A binder for this site had to solve a problem of mixed chemistry: covering exposed hydrocarbon, which gives up its water readily, while accommodating charged and polar groups, which pay a price when buried without a partner. The target was a bacterial EthD domain-containing protein, and the binder was an antibody Fv. All structures were predicted, and every shift in binding was a model's estimate, with nothing measured.

Target sequence: MTVYRLTVLYGHPKDPKAFDEYYETVHLPLARKMEGFTGWTIGKCEPLVAGDVPPYYMVVGLYAETRERIEEILATPAGQAAVADVPNFATGGAWFTYHEEKVEVPLTLG

Starting heavy and light variable domains: VH: EVQLQESGAELMKPGASVKISCKATGYNFEFYFTEWIKQRPGHSLEWIGEILAILGITYYNEKVKGKVTFTADASSNTAYMQLSSLTSEDSAVYYCARGEGGTFYWGQGTTLTVSS VL: DIELTQSPATLSVTPGDSVSLSCRASQSVGNYLHWYQQKSHESPRLLIKYASQLESGIPSRFSGSGSGTDFTLSINSVETEDFGVYFCQQNDALPITFGGGTKLDIK

The predicted pose of the binder on its target:
Amino acid sequence: MTVYRLTVLYGHPKDPKAFDEYYETVHLPLARKMEGFTGWTIGKCEPLVAGDVPPYYMVVGLYAETRERIEEILATPAGQAAVADVPNFATGGAWFTYHEEKVEVPLTLG
Amino acid sequence: EVQLQESGAELMKPGASVKISCKATGYNFEFYFTEWIKQRPGHSLEWIGEILAILGITYYNEKVKGKVTFTADASSNTAYMQLSSLTSEDSAVYYCARGEGGTFYWGQGTTLTVSS
Amino acid sequence: DIELTQSPATLSVTPGDSVSLSCRASQSVGNYLHWYQQKSHESPRLLIKYASQLESGIPSRFSGSGSGTDFTLSINSVETEDFGVYFCQQNDALPITFGGGTKLDIK
């Protein structure tokens, strides 16, 4: 079984508190207007060892059946607004990659 | 200041190919769709398609399938439209535009003349 | 494809007149309808976005109204600089489409 995912990697911002506040109060409300994803995950990166700095600050996953479906959603007015907003908060950079994921063990959410 | 600068006017023969450039300044070019629009005298404006460089997204109007190719160069903040197999029907002003939520902020246009 | 039908095709007026330009969509586009002005030998300029939102720097004599399928651009007390062609454009669905335009001429 396979799924398709767009991964967004955010680098460490100059001001993590400002990043978090903007993301939650401005960016997510814009992005939530996008419809049609089959999954959407957001995770703050944690270091392997306490006190270390992980390679990235935050990782986002956007799921759909195909790359073409993700691209359709991003081309909607809501998608365009969400993508255009990224430079307003991603002071540590943002990287995007598409991939098909082979499901070896299904995610179980309790 | 947001600006789009297109390449200069082109005079081409039927059957040739042409590449029109659209250089962006004043904004985060790769995070916005670049739109391409054709304007012929006596005809409605025609949306050709769009490209979003940061995410590798391109869309073409079905009417131009096989005739048009979009590319972008993020290092020079420039989008390109290539038209192939030119005919007199391709004579028009071609605009690039910055898309913002589906609204357009237009460049100055490139006049293409195809004559035998 | 969503067709946008503009009427009238040409409108001849005297400066100081107030006018309304119509754009009708072949299916609902919600509020994803925008208006542009194009003067002779110039590129189009955005006037109204999302049916009714006046673009920054556009005079307040311009206004937009409507939703769904029927939209109106109004110019209150036309000035000589307003003569040109006006286009509506939708982005509710791909392909993005434009109306045929209304030419505003001096009488």

Numbering runs sequentially along each chain, without an antibody numbering scheme. Binder residues are marked heavy or light, and unmarked residues belong to the target.

The site comprised a helical stretch from Arg67 to Pro87 and the strand residues Leu6, Phe96 and Tyr98. Heavy CDR-H2 spanned both parts, CDR-H1 lay against Ala75, Gln80, Ala84, Val86, Pro87 and Phe96, and CDR-H3 met Gln80. Light Tyr32 rested on Pro77. Each candidate was built on the template, the best design up to that point, and compared with it.

The first candidate combined heavy p.Gly56Glu and p.Ile57Phe in CDR-H2, and came out far behind in the prediction. Heavy Gly56 had only grazed Arg67 and Glu71, and the glutamate found no lasting partner. Heavy Ile57 had lain against Glu71 and Leu74, whereas the ring met Glu71 and Ala75. Heavy Leu55 lost Val83 and its backbone hydrogen bond to Tyr98, and heavy Tyr59 lost its bond to the Glu71 backbone. This pair alone could not show which change was responsible.

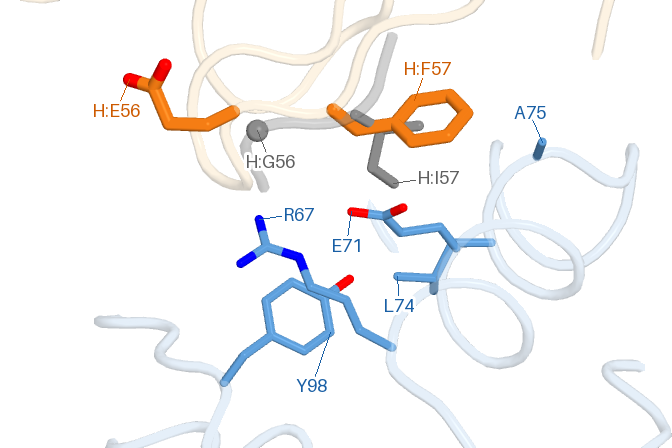
Heavy p.Gly56Glu and p.Ile57Phe near Arg67, Glu71, Leu74 and Ala75, with old side chains gray, new ones orange and target residues blue. Each close-up shows one of several predicted models, with close polar atoms joined by dashes; some don't hold up in repeat predictions, and the text doesn't count them.

With heavy p.Ile57Leu, predicted binding was much weaker. The model could not place this candidate reliably, so what replaced the contacts with Glu71 and Leu74 was unknown. Leucine matches isoleucine in size but branches one carbon farther out, which suggested that shape mattered here.

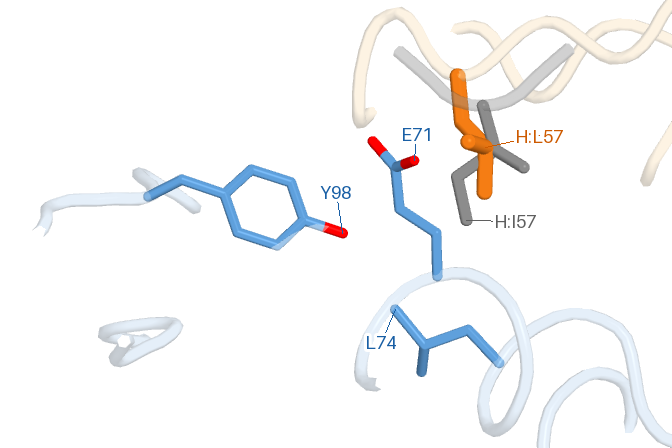
Heavy p.Ile57Leu with Glu71, Leu74 and Tyr98.

Heavy p.Leu55Ser was predicted to bind far more weakly. The leucine had nestled among Leu6, Leu74, Val83 and Phe96, with its backbone bonded to Tyr98. No dependable pose emerged for serine, which was probably too small and polar for that oily pocket.

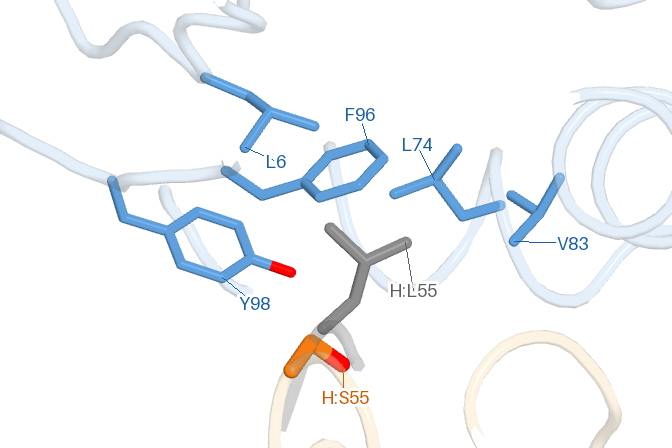
Heavy p.Leu55Ser, laid onto the template's pose, among Leu6, Leu74, Val83 and Phe96.

Heavy p.Phe31Ile in CDR-H1, together with heavy p.Gly102Ser in CDR-H3, proved greatly inferior by the score. The phenylalanine had covered Val86, Pro87 and Phe96, and the glycine backbone had bonded to Gln80. The new binding arrangement was uncertain. Losing a broad ring or crowding a glycine position could each have been costly.

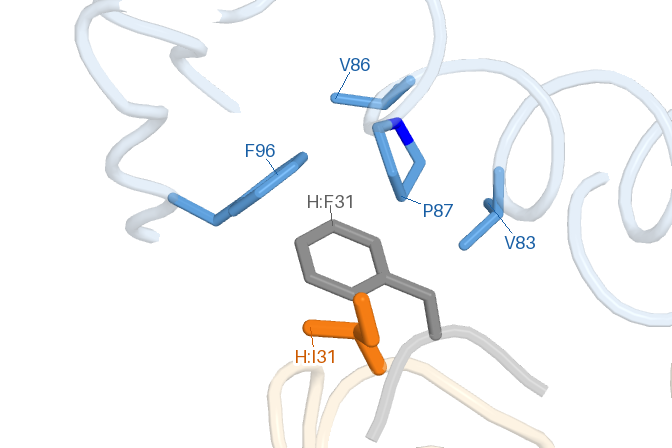
Heavy p.Phe31Ile beside Val86, Pro87 and Phe96.

The candidate with heavy p.Ile54Gln fell far behind in the prediction. Both side chains leaned on Phe96, so the contacts did not explain the drop. Plausibly, the amide gave up water without gaining a hydrogen bond.

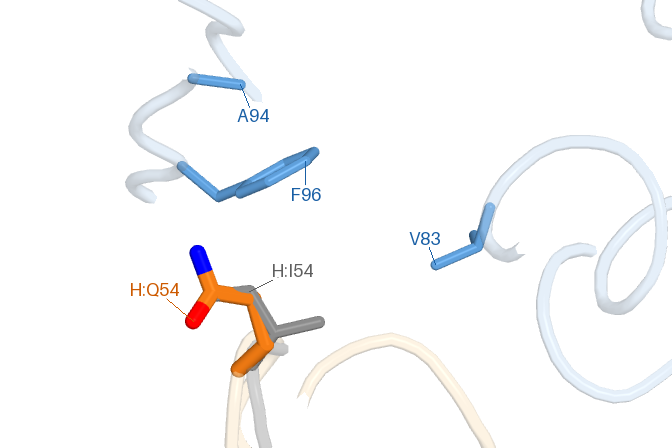
Heavy p.Ile54Gln near Val83, Ala94 and Phe96.

Heavy p.Ile57Phe on its own made predicted binding much weaker. Again the ring traded Leu74 for Ala75, heavy Leu55 lost Val83 and Tyr98, and heavy Tyr59 lost its bond to Glu71. The phenylalanine was thus sufficient for the disruption seen in the first candidate, apparently by displacing its neighbours in the loop.

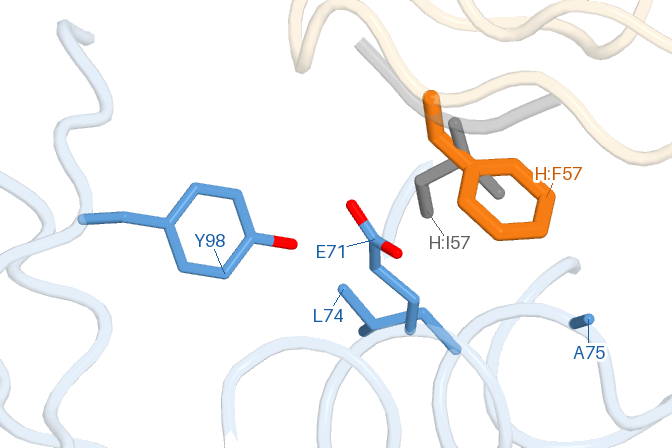
Heavy p.Ile57Phe with Glu71, Leu74 and Ala75.

Heavy p.Thr58Ile came out ahead in the prediction, and this candidate became the template. Neither residue at this CDR-H2 position made sustained contact with the target, leaving the gain without a direct explanation. An indirect effect on the loop's shape was one possibility.

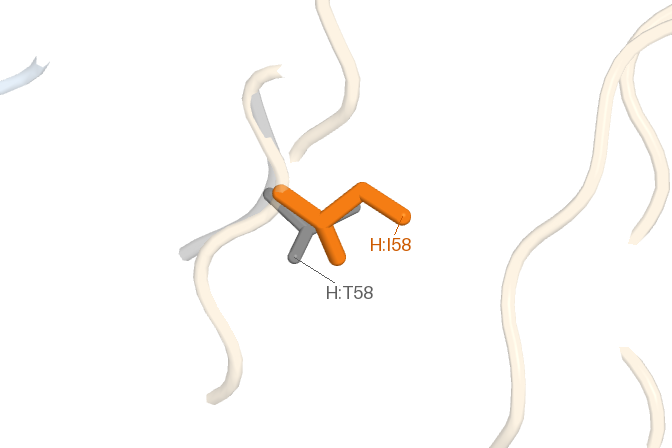
Heavy p.Thr58Ile, with no target residue near enough to be drawn.

Heavy p.Gly99His in CDR-H3 was predicted to bind more weakly. Where glycine had merely brushed Gln80, histidine pressed against it and formed a hydrogen bond. However, heavy Asn28 lost Pro87, heavy Phe31 lost Val83, and heavy Leu55 lost Leu74. The local gain seemed to cost nonpolar contact across the site.

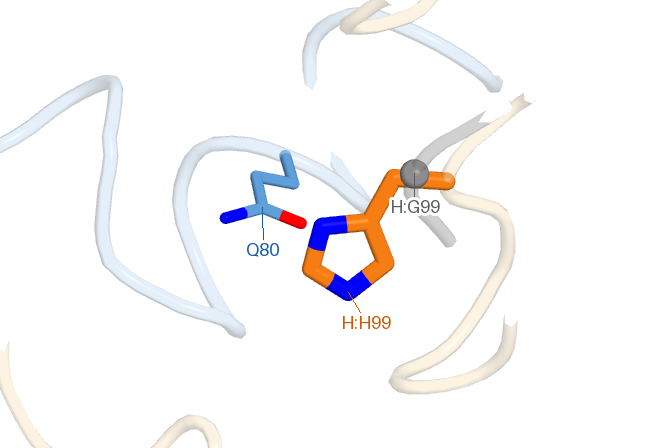
Heavy p.Gly99His beside Gln80.

For heavy p.Tyr59Arg with p.Gly102Thr, predicted binding was far weaker. In this template, heavy Tyr59 only skimmed Glu71, Glu72 and Ala75. Arginine lay against Ala75 and formed no salt bridge, despite the nearby glutamates. The threonine lost the glycine's backbone bond to Gln80, and heavy Leu55 left Leu74. The blame could not be divided between the changes.

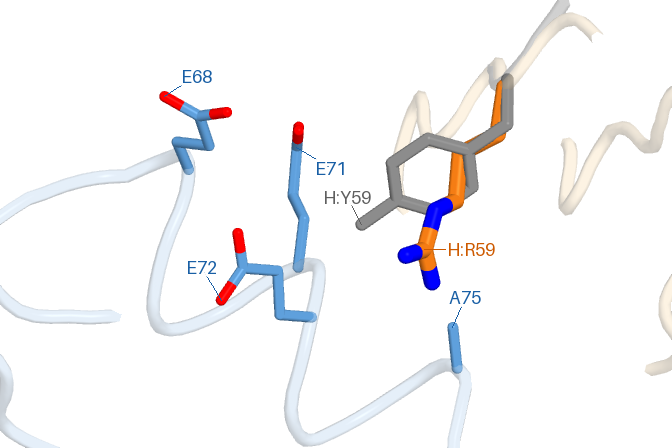
Heavy p.Tyr59Arg near Glu68, Glu71, Glu72 and Ala75.

Heavy p.Leu55Ile was inferior by the score. Isoleucine kept Leu74, Phe96 and the backbone bond to Tyr98, but missed Leu6 and Val83. Branching close to the backbone probably left part of the pocket unfilled.

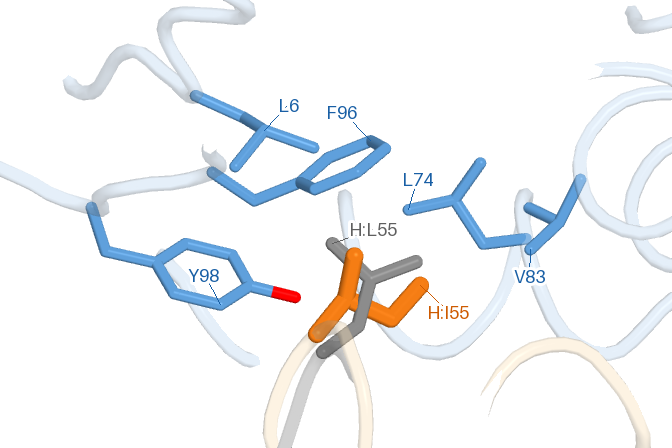
Heavy p.Leu55Ile among Leu6, Leu74, Val83 and Phe96.

Heavy p.Phe33Tyr in CDR-H1 was predicted to bind much more weakly. Phenylalanine had rested on Ala75 and Gln80, but tyrosine retained only Gln80. Heavy Leu55 also lost Leu74, and the heavy Gly101 backbone lost its bond to Gln80. There appeared to be little room for an added hydroxyl against the helices.

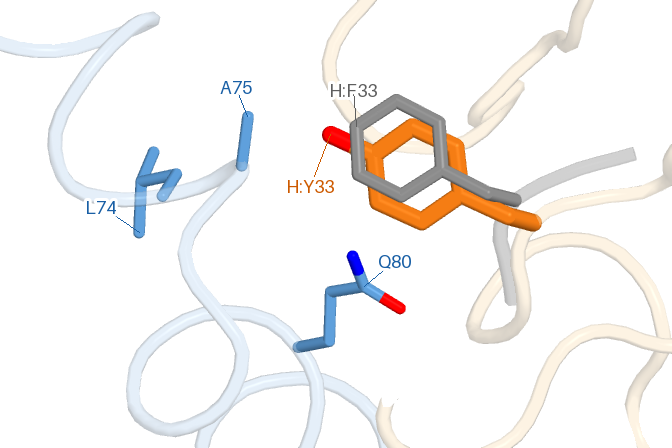
Heavy p.Phe33Tyr with Leu74, Ala75 and Gln80.

The heavy p.Leu55Gly candidate finished far behind in the prediction. Its backbone still bonded to Tyr98, but the side-chain contacts in the pocket vanished, and heavy Phe31 lost Phe96. The hydrogen bond evidently could not make up for an empty pocket.

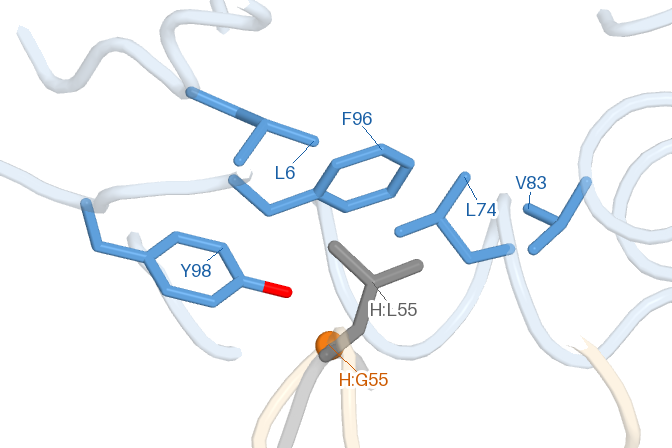
Heavy p.Leu55Gly with Leu6, Leu74, Val83, Phe96 and Tyr98.

Heavy p.Gly101Ala in CDR-H3 was predicted to bind more tightly and was carried into the template. Alanine preserved the backbone bond to Gln80 and added contact with Pro77. A methyl group suits proline's hydrocarbon ring, and it may also have reduced the loop's flexibility.

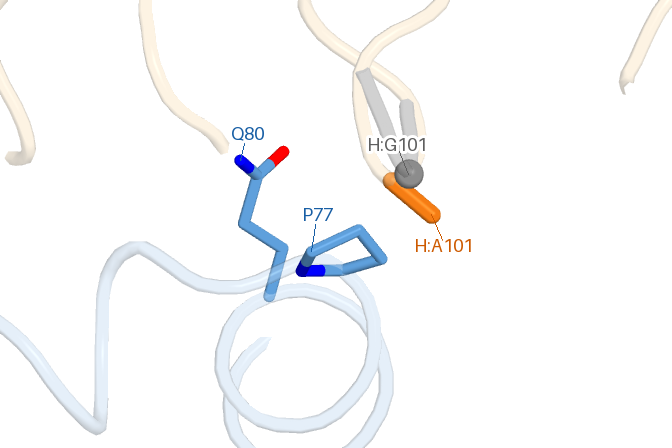
Heavy p.Gly101Ala beside Pro77 and Gln80.

Heavy p.Leu55Tyr paired with p.Tyr59Ala was far inferior by the score. In the template, the leucine filled its pocket, while heavy Tyr59 bonded to the Glu72 backbone and touched Ala75. The candidate had no trustworthy pose. Overfilling the pocket and uncovering the helix were both plausible causes.

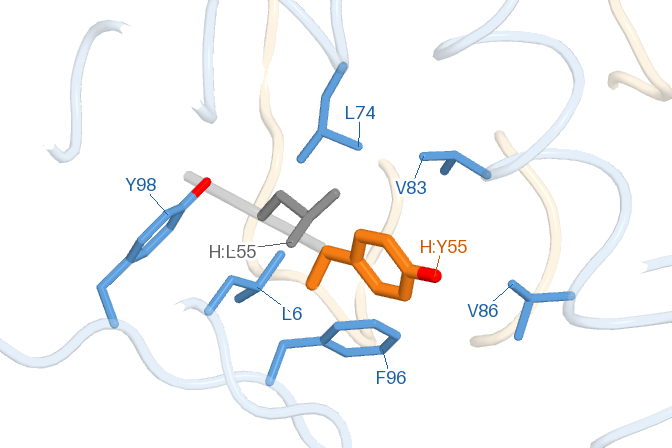
Heavy p.Leu55Tyr among Leu6, Leu74, Val83 and Phe96.

With heavy p.Asn28Pro in CDR-H1 and light p.Asn91Ala in CDR-L3, predicted binding was stronger, and both changes entered the template. Heavy Pro28 met Pro87 as the asparagine had, and light residue 91 remained at the fringe of Pro77. Heavy Phe31 lost Val83. These contacts did not account for the gain. Each change removed an amide beside a target proline, and heavy Pro28 might have stiffened its loop, but neither was tested alone.

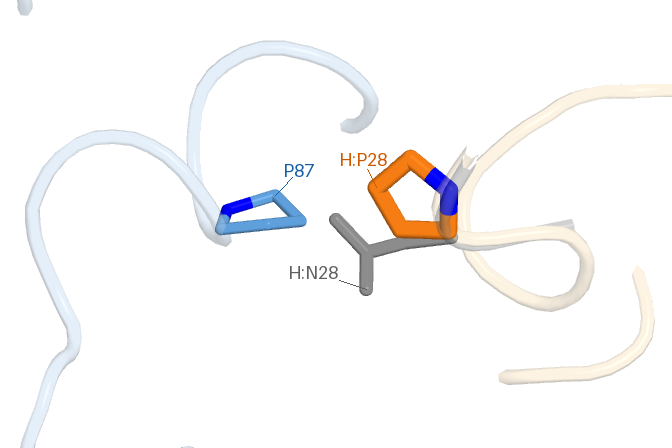
Heavy p.Asn28Pro next to Pro87.

Heavy p.Tyr59Trp with p.Gly102Asp came out behind in the prediction. Tryptophan covered Glu71, Glu72 and Ala75, but lacked tyrosine's hydrogen bonds to the backbone of those glutamates. Aspartate kept the backbone bond to Gln80 and added a side-chain bond. The lost bonds or the cost of partly burying a charge might have outweighed that addition.

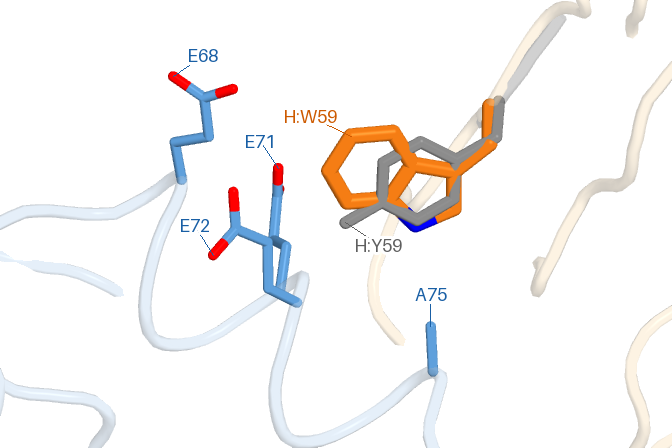
Heavy p.Tyr59Trp with Glu71, Glu72 and Ala75.

The combination of heavy p.Ile54Tyr and p.Tyr59Trp was predicted to bind far more weakly. Heavy Tyr54 stayed on Phe96 and gained a bond to the Ala94 backbone. The tryptophan lay on Glu68, Glu71 and Glu72, without Ala75 or the former hydrogen bonds. Heavy Phe31 lost Phe96, and heavy Leu55 lost Leu6 and its bond to Tyr98. The larger rings may have pushed CDR-H2 out of position, though their separate effects were unresolved.

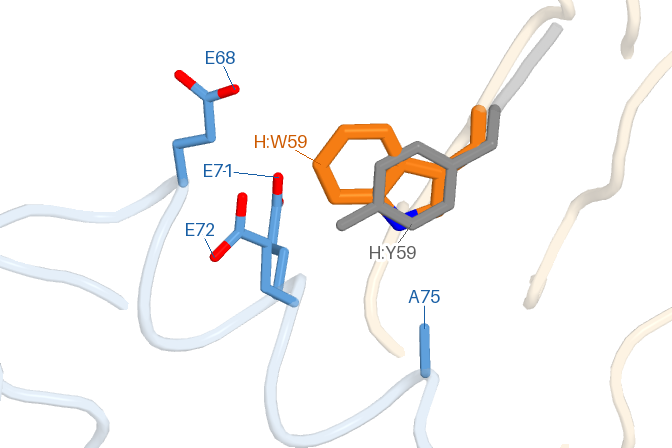
Heavy p.Tyr59Trp with Glu68, Glu71 and Glu72.

The best design overall carried heavy p.Asn28Pro, p.Thr58Ile and p.Gly101Ala, plus light p.Asn91Ala. It came out far ahead of the starting antibody in the prediction, with a confidently modelled interface.

Final sequences: VH: EVQLQESGAELMKPGASVKISCKATGYPFEFYFTEWIKQRPGHSLEWIGEILAILGIIYYNEKVKGKVTFTADASSNTAYMQLSSLTSEDSAVYYCARGEAGTFYWGQGTTLTVSS VL: DIELTQSPATLSVTPGDSVSLSCRASQSVGNYLHWYQQKSHESPRLLIKYASQLESGIPSRFSGSGSGTDFTLSINSVETEDFGVYFCQQADALPITFGGGTKLDIK

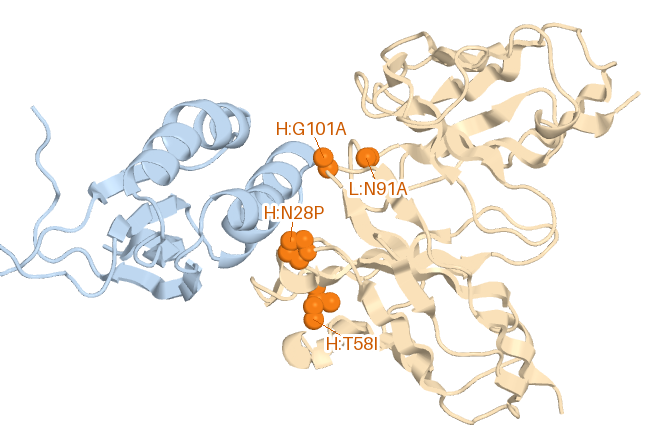
The final complex, with the target pale blue, the binder pale orange and side chains that differ from the start as orange spheres.

The predictions favored a closely fitted nonpolar centre. Heavy position 55 was best served by leucine, which in the final design met Leu6, Val83 and Phe96 while its backbone bonded to Tyr98. Isoleucine was preferred at heavy 54 against Phe96, and at heavy 57 against Glu71 and Leu74. Phenylalanine suited heavy 33 over Ala75 and Gln80. The evidence for heavy Phe31 over Val86, Pro87 and Phe96, and for heavy Tyr59 along the helix backbone, was less direct because they were changed only in pairs. Heavy Tyr32, heavy Leu52 and light Tyr32 contributed contacts but were never varied.

Around Gln80, the model preferred small CDR-H3 residues, with glycine at heavy 99 and alanine at heavy 101 reaching Pro77. Glycine at heavy 102 was retained, though it too was changed only in pairs. The predicted gains came from modest changes outside the centre, including heavy Ile58 and the pairing of heavy Pro28 with light Ala91. The predictions argued against emptying the pocket, placing polar groups on its nonpolar surfaces, altering the branching of well-fitted side chains, and adding bulk that won a hydrogen bond at the expense of neighbouring contacts.